# Designing a minibinder for a DUF4276 family protein

How does a small helical protein hold on to a surface where oily and charged groups lie side by side? This site, on a DUF4276 family protein from Burkholderiales, mixes tryptophan, valine, leucine, proline and methionine with lysine and arginine. A binder has to cover nonpolar surface while leaving polar groups a partner or access to water.

The target sequence: MSPIALVAEDKLTQAVLQKCIREILPNHWIVRSEVKGGRGNVQRELAAYANLSKKMPVLVGVDLDGDECAPGLLAKWDQAENLLVRVAVKEIESWVLADRRRLATFLDAPPNSLPTNPEQLQDPKLELLKLARAHAGTELRGDLVPRNFGQYPRIGPAYNLRMCSFVEARWRPRVAMGHSNSLSRAIAAMERIGAA

The starting minibinder, 79 residues long: GVEALAPDSGGRPPPEREFKRFIRRSLRAIARDPDNIPGIAALFARHLSRDQLAEAVVVFALELSSEEWRRFMAALRRN

Here is the predicted structure of the unmutated complex.
Amino acid sequence: MSPIALVAEDKLTQAVLQKCIREILPNHWIVRSEVKGGRGNVQRELAAYANLSKKMPVLVGVDLDGDECAPGLLAKWDQAENLLVRVAVKEIESWVLADRRRLATFLDAPPNSLPTNPEQLQDPKLELLKLARAHAGTELRGDLVPRNFGQYPRIGPAYNLRMCSFVEARWRPRVAMGHSNSLSRAIAAMERIGAA
Amino acid sequence: GVEALAPDSGGRPPPEREFKRFIRRSLRAIARDPDNIPGIAALFARHLSRDQLAEAVVVFALELSSEEWRRFMAALRRN
């Protein structure tokens, strides 16, 4: 069993990446899995992660769609021998939506109501919430969808709890990758860690 | 031998204070003699909870030399 560490910006990203590691890297043991609320907290600990990466792979899930990331940070991640694998996701819900059958079942939605290419969506989280609002039973809808839909807060009171539970129990990364190029690239990077 | 390092927890995982002491004493024992590594790996596998073992692995990754680390991981895998 080879150790691997995971750092993510939020709970749903953590759950998704944990599921990917468990499915793609079955001979790796997640010895650390942390949620750092925001990119600034991740960046403050970068030296510790780079030091750890000398002994084990470190997977860091951050949002790289802004130009606020230092170029030196990105270059270090690409050049690390022990593969600090960065996973840049704009909205992690596009990966969750990509397992169309399992998410449709979870939401009690017709499978043909789910998008065929969730990476093309302007707002994948909003699309997921619209599907839940339209189709989910009363309890699940109340957990996922906010009372004042379209306003603040943007998610229901138990959104992260229910979505993380779905990802852990039902979501299939190897199926979802067929409907998400960015997920397919992330899985390929994880497979290179496993081949090393 | 290294059995004297074992936490005194009556067959249960050690509480936090005893766990940290066990880790610190284990690092010192390896520093004195790296041949202690196989025995220490066995004590870790026997006495630590899964979460404690994961934490210990991270601590050892940061503190051990590359050679000591390879020996420790090889020994741990055998348990």
């Amino acid at each position: 069993m080879s150790p691997i560490a995971l750092v993510a910006e939020d709970k749903l990203t953590q759950a998704v990446l944990q599921k990917c590691i468990r499915e793609i890297l079955p001979n790796h043991w997640i010895v650390r899995s942390e949620v750092k609320g925001g990119r600034g907290n991740v960046q403050r600990e970068l030296a510790a992660y780079a030091n750890l990466s000398k002994k084990m792979p470190v997977l860091v899930g951050v949002d790289l769609d802004g130009d606020e990331c230092a170029p030196g940070l990105l270059a270090k991640w690409d050049q690390a021998e022990n593969l600090l694998v960065r996973v840049a996701v704009k909205e992690i819900e596009s990966w969750v939506l990509a397992d169309r059958r399992r998410l449709a079942t979870f939401l009690d939605a017709p499978p043909n109501s789910l998008p065929t290419n969730p990476e093309q969506l302007q707002d994948p989280k909003l699309e997921l919430l619209k599907l839940a609002r339209a189709h989910a039973g009363t309890e699940l809808r109340g957990d996922l969808v906010p009372r004042n839909f379209g306003q603040y807060p943007r998610i229901g009171p138990a959104y992260n709890l229910r979505m993380c539970s779905f990802v852990e129990a039902r979501w299939r990364p190897r199926v979802a990758m067929g409907h998400s190029n960015s997920l397919s690239r992330a899985i390929a990077a994880m497979e290179r860690i496993g081949a090393a | 031998g290294v059995e004297a390092l074992a936490p005194d927890s009556g067959g249960r995982p050690p509480p936090e204070r005893e766990f940290k002491r066990f880790i610190r004493r284990s690092l010192r024992a390896i520093a004195r003699d790296p041949d202690n590594i196989p025995g220490i790996a066995a004590l870790f596998a026997r006495h630590l909870s899964r979460d404690q073992l994961a934490e210990a692995v991270v601590v050892f990754a940061l503190e051990l030399s590359s050679e000591e680390w390879r020996r420790f991981m090889a020994a741990l895998r055998r348990n």

Nothing here is measured in an assay: the structures and all effects on binding are a model's predictions. The binder meets the site with helix 3, helix 4 and the loop between them. Each mutant is made from the best design so far, called the reference, and compared with it. Residues belong to the binder unless marked as the target's.

1. What happens when W69F puts a smaller aromatic ring on helix 4? The mutant comes out behind in the prediction. Trp69 lies against target Lys55 and Met56 and hydrogen-bonds to that lysine's backbone. Phenylalanine touches target Pro3 and Lys55, but it loses the methionine contact and has no ring NH to donate. Either loss could account for the result.

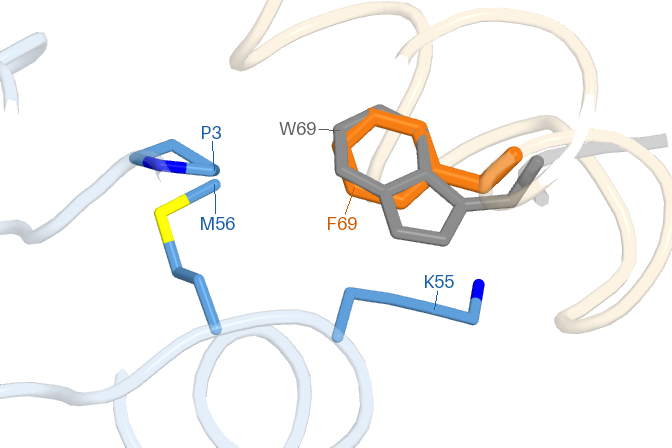
W69F is shown with the old side chain gray, the new one orange, and target Pro3, Lys55 and Met56 blue. Here and below, any dashes link polar atoms that lie close in one sampled model; the description keeps to bonds found in a majority of the models.

2. Does reversing a charge on helix 4 with R70E matter? Computed binding goes up, and this mutant becomes the reference. Neither Arg70 nor Glu70 keeps a steady contact with the target, so the contacts do not explain the gain.

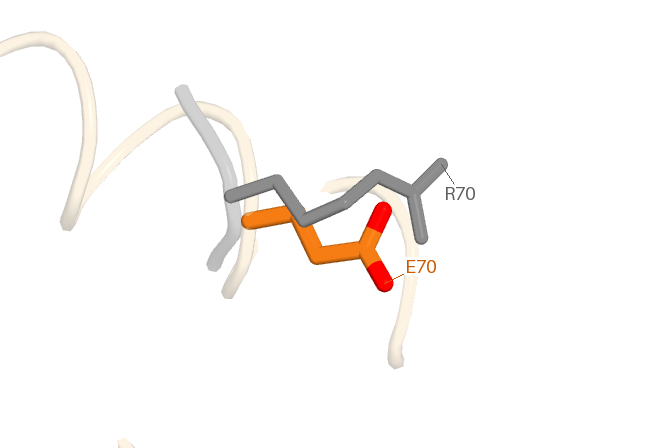
R70E is shown with no target residue near enough to draw.

3. How does helix 3 take a longer, charged side chain in A54E? The prediction is about level, and the reference stands. Ala54 rests on target Trp29 and Val31. Glutamate keeps both contacts and adds a hydrogen bond to the tryptophan, while Val57 loses touch with target Pro3. Gain and loss may cancel.

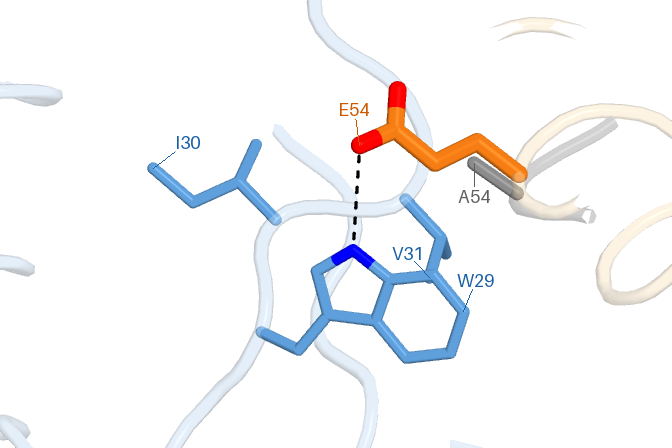
A54E is shown beside target Trp29, Ile30 and Val31.

4. What does R77Q do by trading a charge for an amide on helix 4? Computed binding hardly moves, so Arg77 stays. The arginine only grazes target Met1, whereas glutamine hydrogen-bonds to its backbone. A bond to a chain end, often mobile and well hydrated, may be worth little.

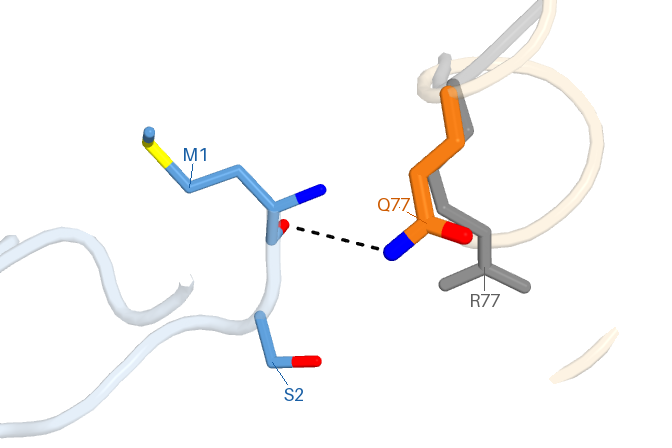
R77Q appears with target Met1 and Ser2.

5. And if E55N removes a negative charge from helix 3? The mutant ties with the reference in the prediction and is not kept. Glu55 forms a salt bridge with target Arg32, while asparagine finds no lasting partner. Perhaps the bridge barely repays the cost of drawing both charges away from water.

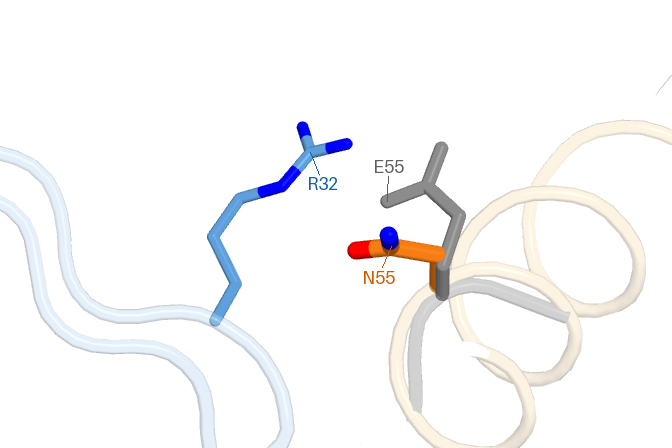
E55N is drawn with target Arg32.

6. What comes of placing an aromatic ring on helix 3 with A54F? The substitution is predicted to destabilize the complex. Phenylalanine keeps alanine's contacts with target Trp29 and Val31 and adds target Ile30, while Arg77 gains hydrogen bonds to target Ser2 and the backbone of target Met1. Yet Val57 comes off target Trp29, suggesting that the ring disturbs packing worth more than the additions.

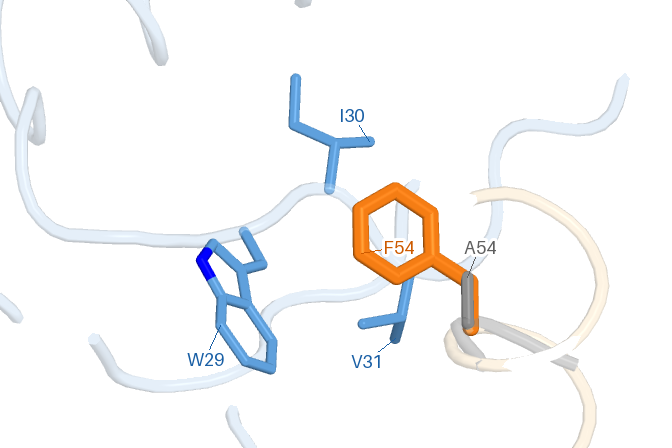
A54F appears alongside target Trp29, Ile30 and Val31.

7. Further along helix 3, how does A61L fare? Computed binding goes down sharply. Ala61 sits against target Lys55 and hydrogen-bonds to it through the binder's backbone. With leucine, the model cannot place the binder reliably, so there are no new contacts to interpret. A lack of room is a plausible cause.

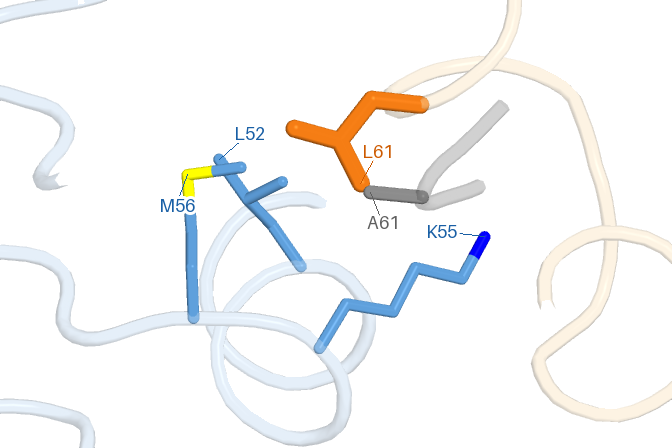
A61L is shown with target Leu52, Lys55 and Met56.

8. Does a flat ring at the same position, A61W, behave differently? This mutant also comes out far behind in the prediction. Alanine's close fit against target Lys55 again gives way to an uncertain binding arrangement. Since branched and flat side chains fare alike, size is the likely obstacle.

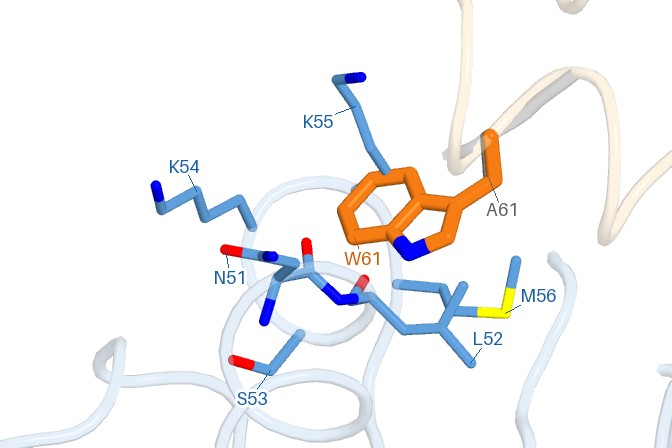
A61W is laid onto the earlier design's pose, beside target residues Asn51 through Met56.

9. What follows when L62A shortens a side chain near the end of helix 3? Computed binding goes down. Leu62 leans on Leu52 in a target helix, and alanine no longer keeps hold of the target. The leucine pair probably helps by shielding nonpolar surface from water.

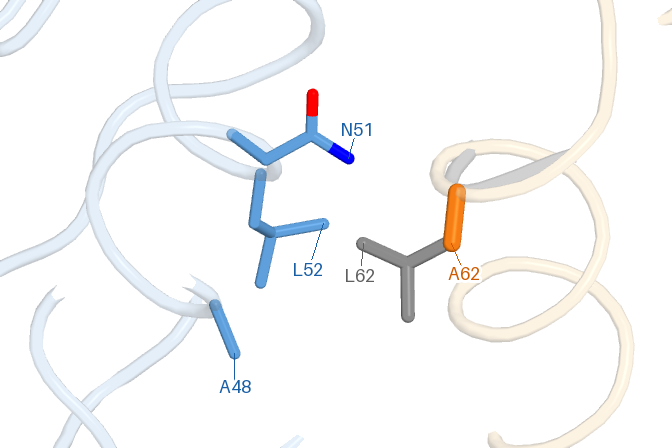
L62A is drawn with target Ala48, Asn51 and Leu52.

10. What is an extra carbon worth in V58L, on helix 3? The mutant falls behind the reference in the prediction. Val58 nestles against target Val31 and Arg32. Leucine keeps the arginine contact and reaches target Leu52, but gives up target Val31. Valine, which branches close to the backbone, seems to match this spot better.

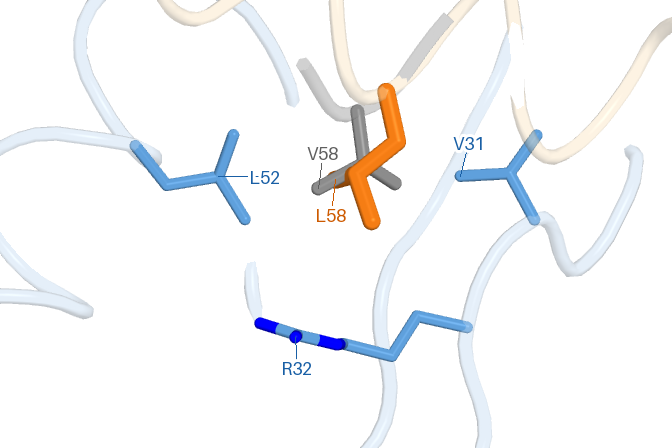
V58L appears with target Val31, Arg32 and Leu52.

11. Does D8N, which neutralizes a loop residue near the binder's N-terminus, make a difference? It is predicted to stabilize the complex and joins R70E in the reference. Neither Asp8 nor Asn8 engages the target in a sustained way, which leaves the improvement unexplained by contacts.

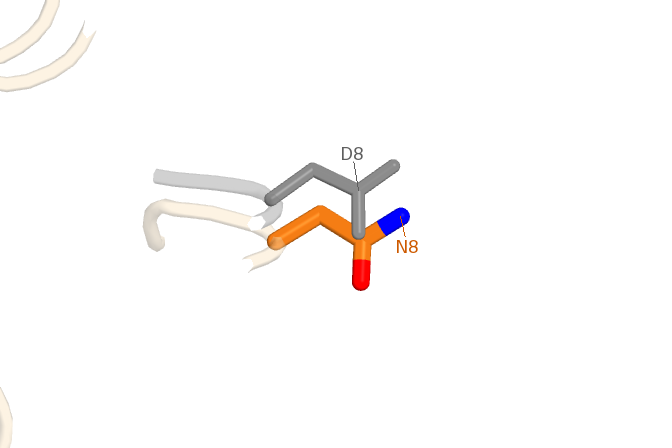
D8N is shown without target residues, as none lies close enough.

12. Suppose A54G removes a methyl group from helix 3: what then? Computed binding drops. Where alanine presses on target Trp29 and Val31, glycine only brushes them, and a new contact between Val58 and target Leu52 evidently does not compensate. Lost packing may be responsible, as may glycine's tendency to loosen a helix.

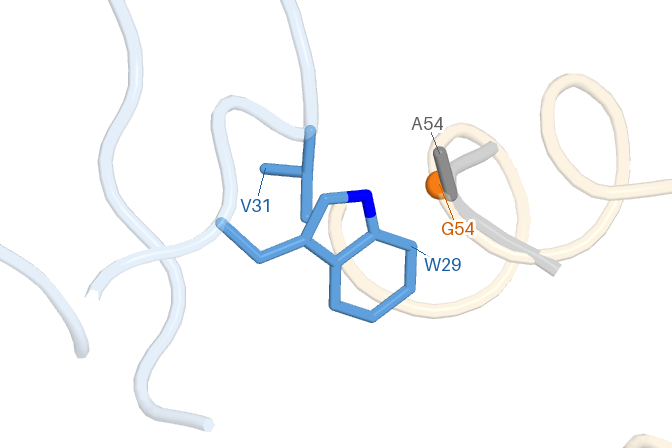
A54G is drawn beside target Trp29 and Val31.

13. How does the loop between helices 3 and 4 respond to a charge, as in L64E? Predicted binding is essentially unchanged, and Leu64 stays. Both leucine and glutamate hydrogen-bond to target Lys55 through their own backbone, which is probably why the side chain matters little.

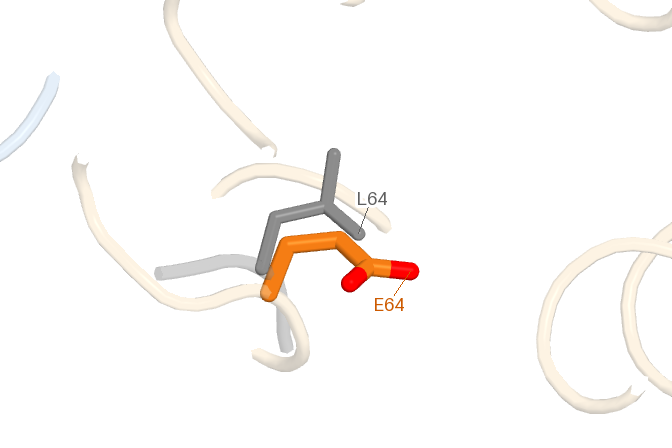
L64E appears with no target residue within drawing range.

14. Back on helix 3, what does a smaller side chain do in V58A? It is predicted to destabilize the complex severely. Valine's packing against target Val31 and Arg32 dwindles to a faint touch with alanine. Taken with the leucine mutant, this suggests that the position needs both enough bulk and a particular shape.

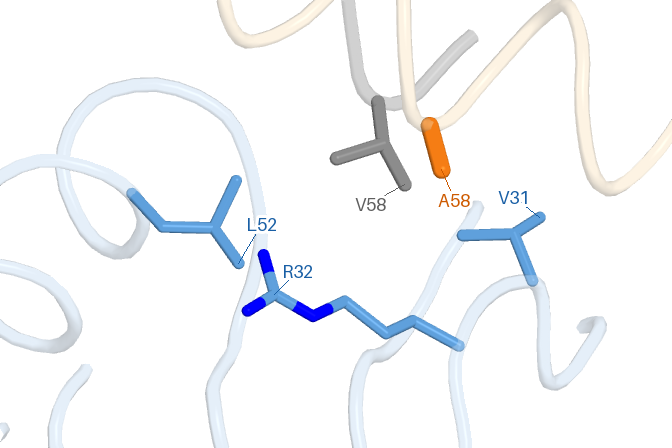
V58A is shown with target Val31, Arg32 and Leu52.

15. What about E63R, a charge reversal at the end of helix 3? The mutant comes out ahead in the prediction, so the reference now carries D8N+E63R+R70E. Neither glutamate nor arginine has a persistent partner on the target. Longer-range electrostatics could contribute, but the contacts offer no explanation.

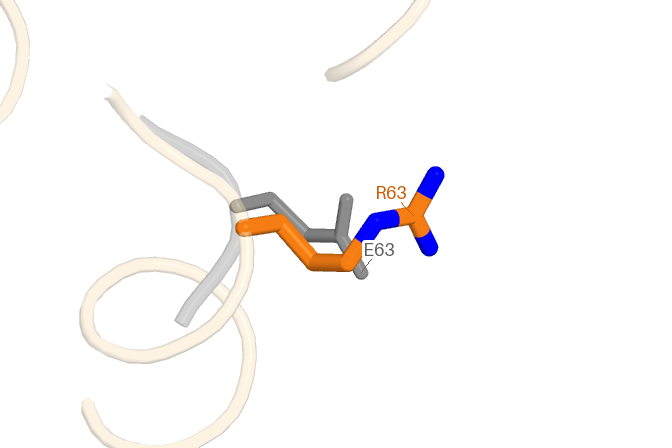
E63R is drawn with no target residue close enough to include.

16. How does a small polar side chain serve on helix 3 in V57S? Computed binding goes down. Val57 spans target Pro3, Trp29 and Val31, whereas serine retains only the tryptophan. It likely covers too little of this nonpolar patch, and its hydroxyl gains no hydrogen bond to the target in return.

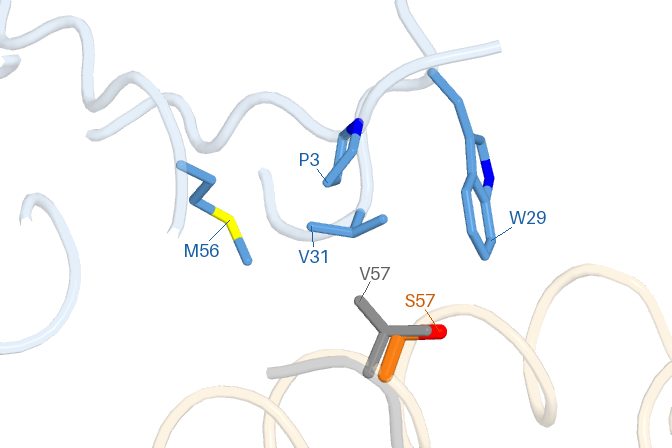
V57S appears among target Pro3, Trp29, Val31 and Met56.

17. And what does serine do on helix 4, in M73S? This substitution is predicted to destabilize the complex too. Met73 reaches the ring of target Pro3, while serine makes no stable contact with the target. Methionine's length and nonpolar character appear to be useful here.

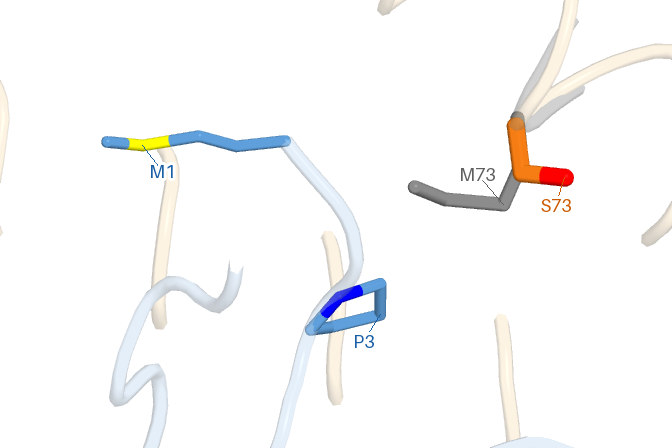
M73S is shown beside target Met1 and Pro3.

18. What happens when A61G strips a helix 3 residue down to its backbone? The prediction stays about even, and the reference keeps alanine. Glycine loses the packing against target Lys55 but preserves the backbone hydrogen bond to it. Set beside leucine and tryptophan, this implies that a close approach matters more than the methyl group.

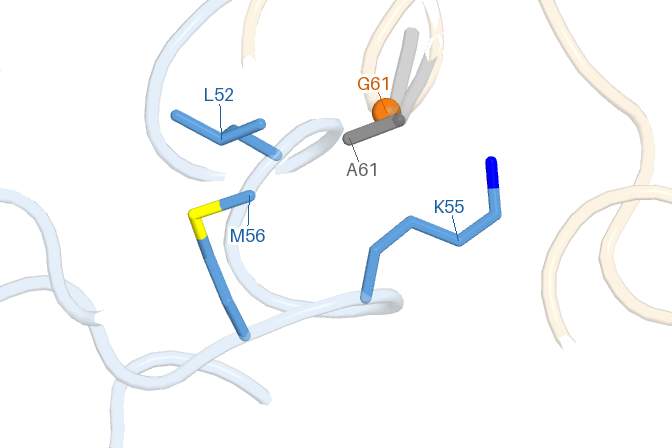
A61G appears with target Leu52, Lys55 and Met56.

The best design overall is D8N+E63R+R70E, which comes out far ahead of the start in the prediction and has a confidently modelled interface.

Its sequence: GVEALAPNSGGRPPPEREFKRFIRRSLRAIARDPDNIPGIAALFARHLSRDQLAEAVVVFALRLSSEEWERFMAALRRN

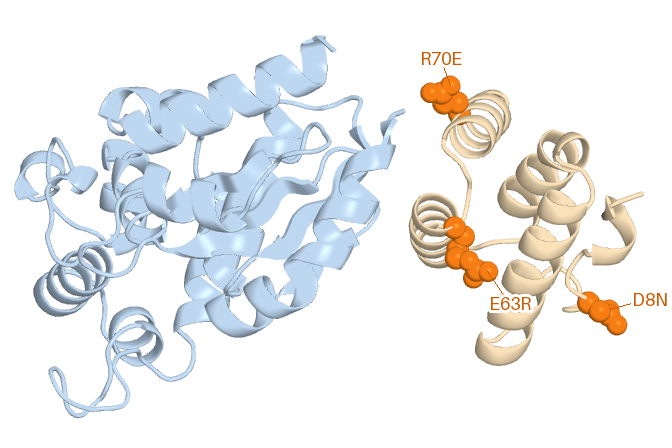
The whole final complex is shown with the target pale blue, the binder pale orange and the side chains of D8N+E63R+R70E as orange spheres.

So what does this target want from a binder? The predictions favor a closely fitted nonpolar face on helix 3. Ala54 and Val57 cover target Trp29 and Val31, Val58 fits against target Val31 and Arg32, and Leu62 reaches target Asn51 and Leu52. Leu53 also lies on target Trp29, though no mutant tests it. Position 61 should be alanine or glycine, with its backbone and that of residue 64 hydrogen-bonding to target Lys55. On helix 4, the predictions prefer tryptophan at 69, which offers both a broad ring and a hydrogen bond, and a long nonpolar side chain such as Met73 against target Pro3.

They disfavor bulk at 61 and shrinkage at 58 most strongly, followed by leucine at 58, phenylalanine or glycine at 54, and the smaller side chains tried at 57, 62, 69 and 73. Adding a hydrogen bond at 54 or 77, or removing the salt bridge at 55, makes little computed difference. The predicted gains all come from changing the charge of residues without steady target contacts, in no single direction, so the favored course is to preserve the packed face and explore the surface around it.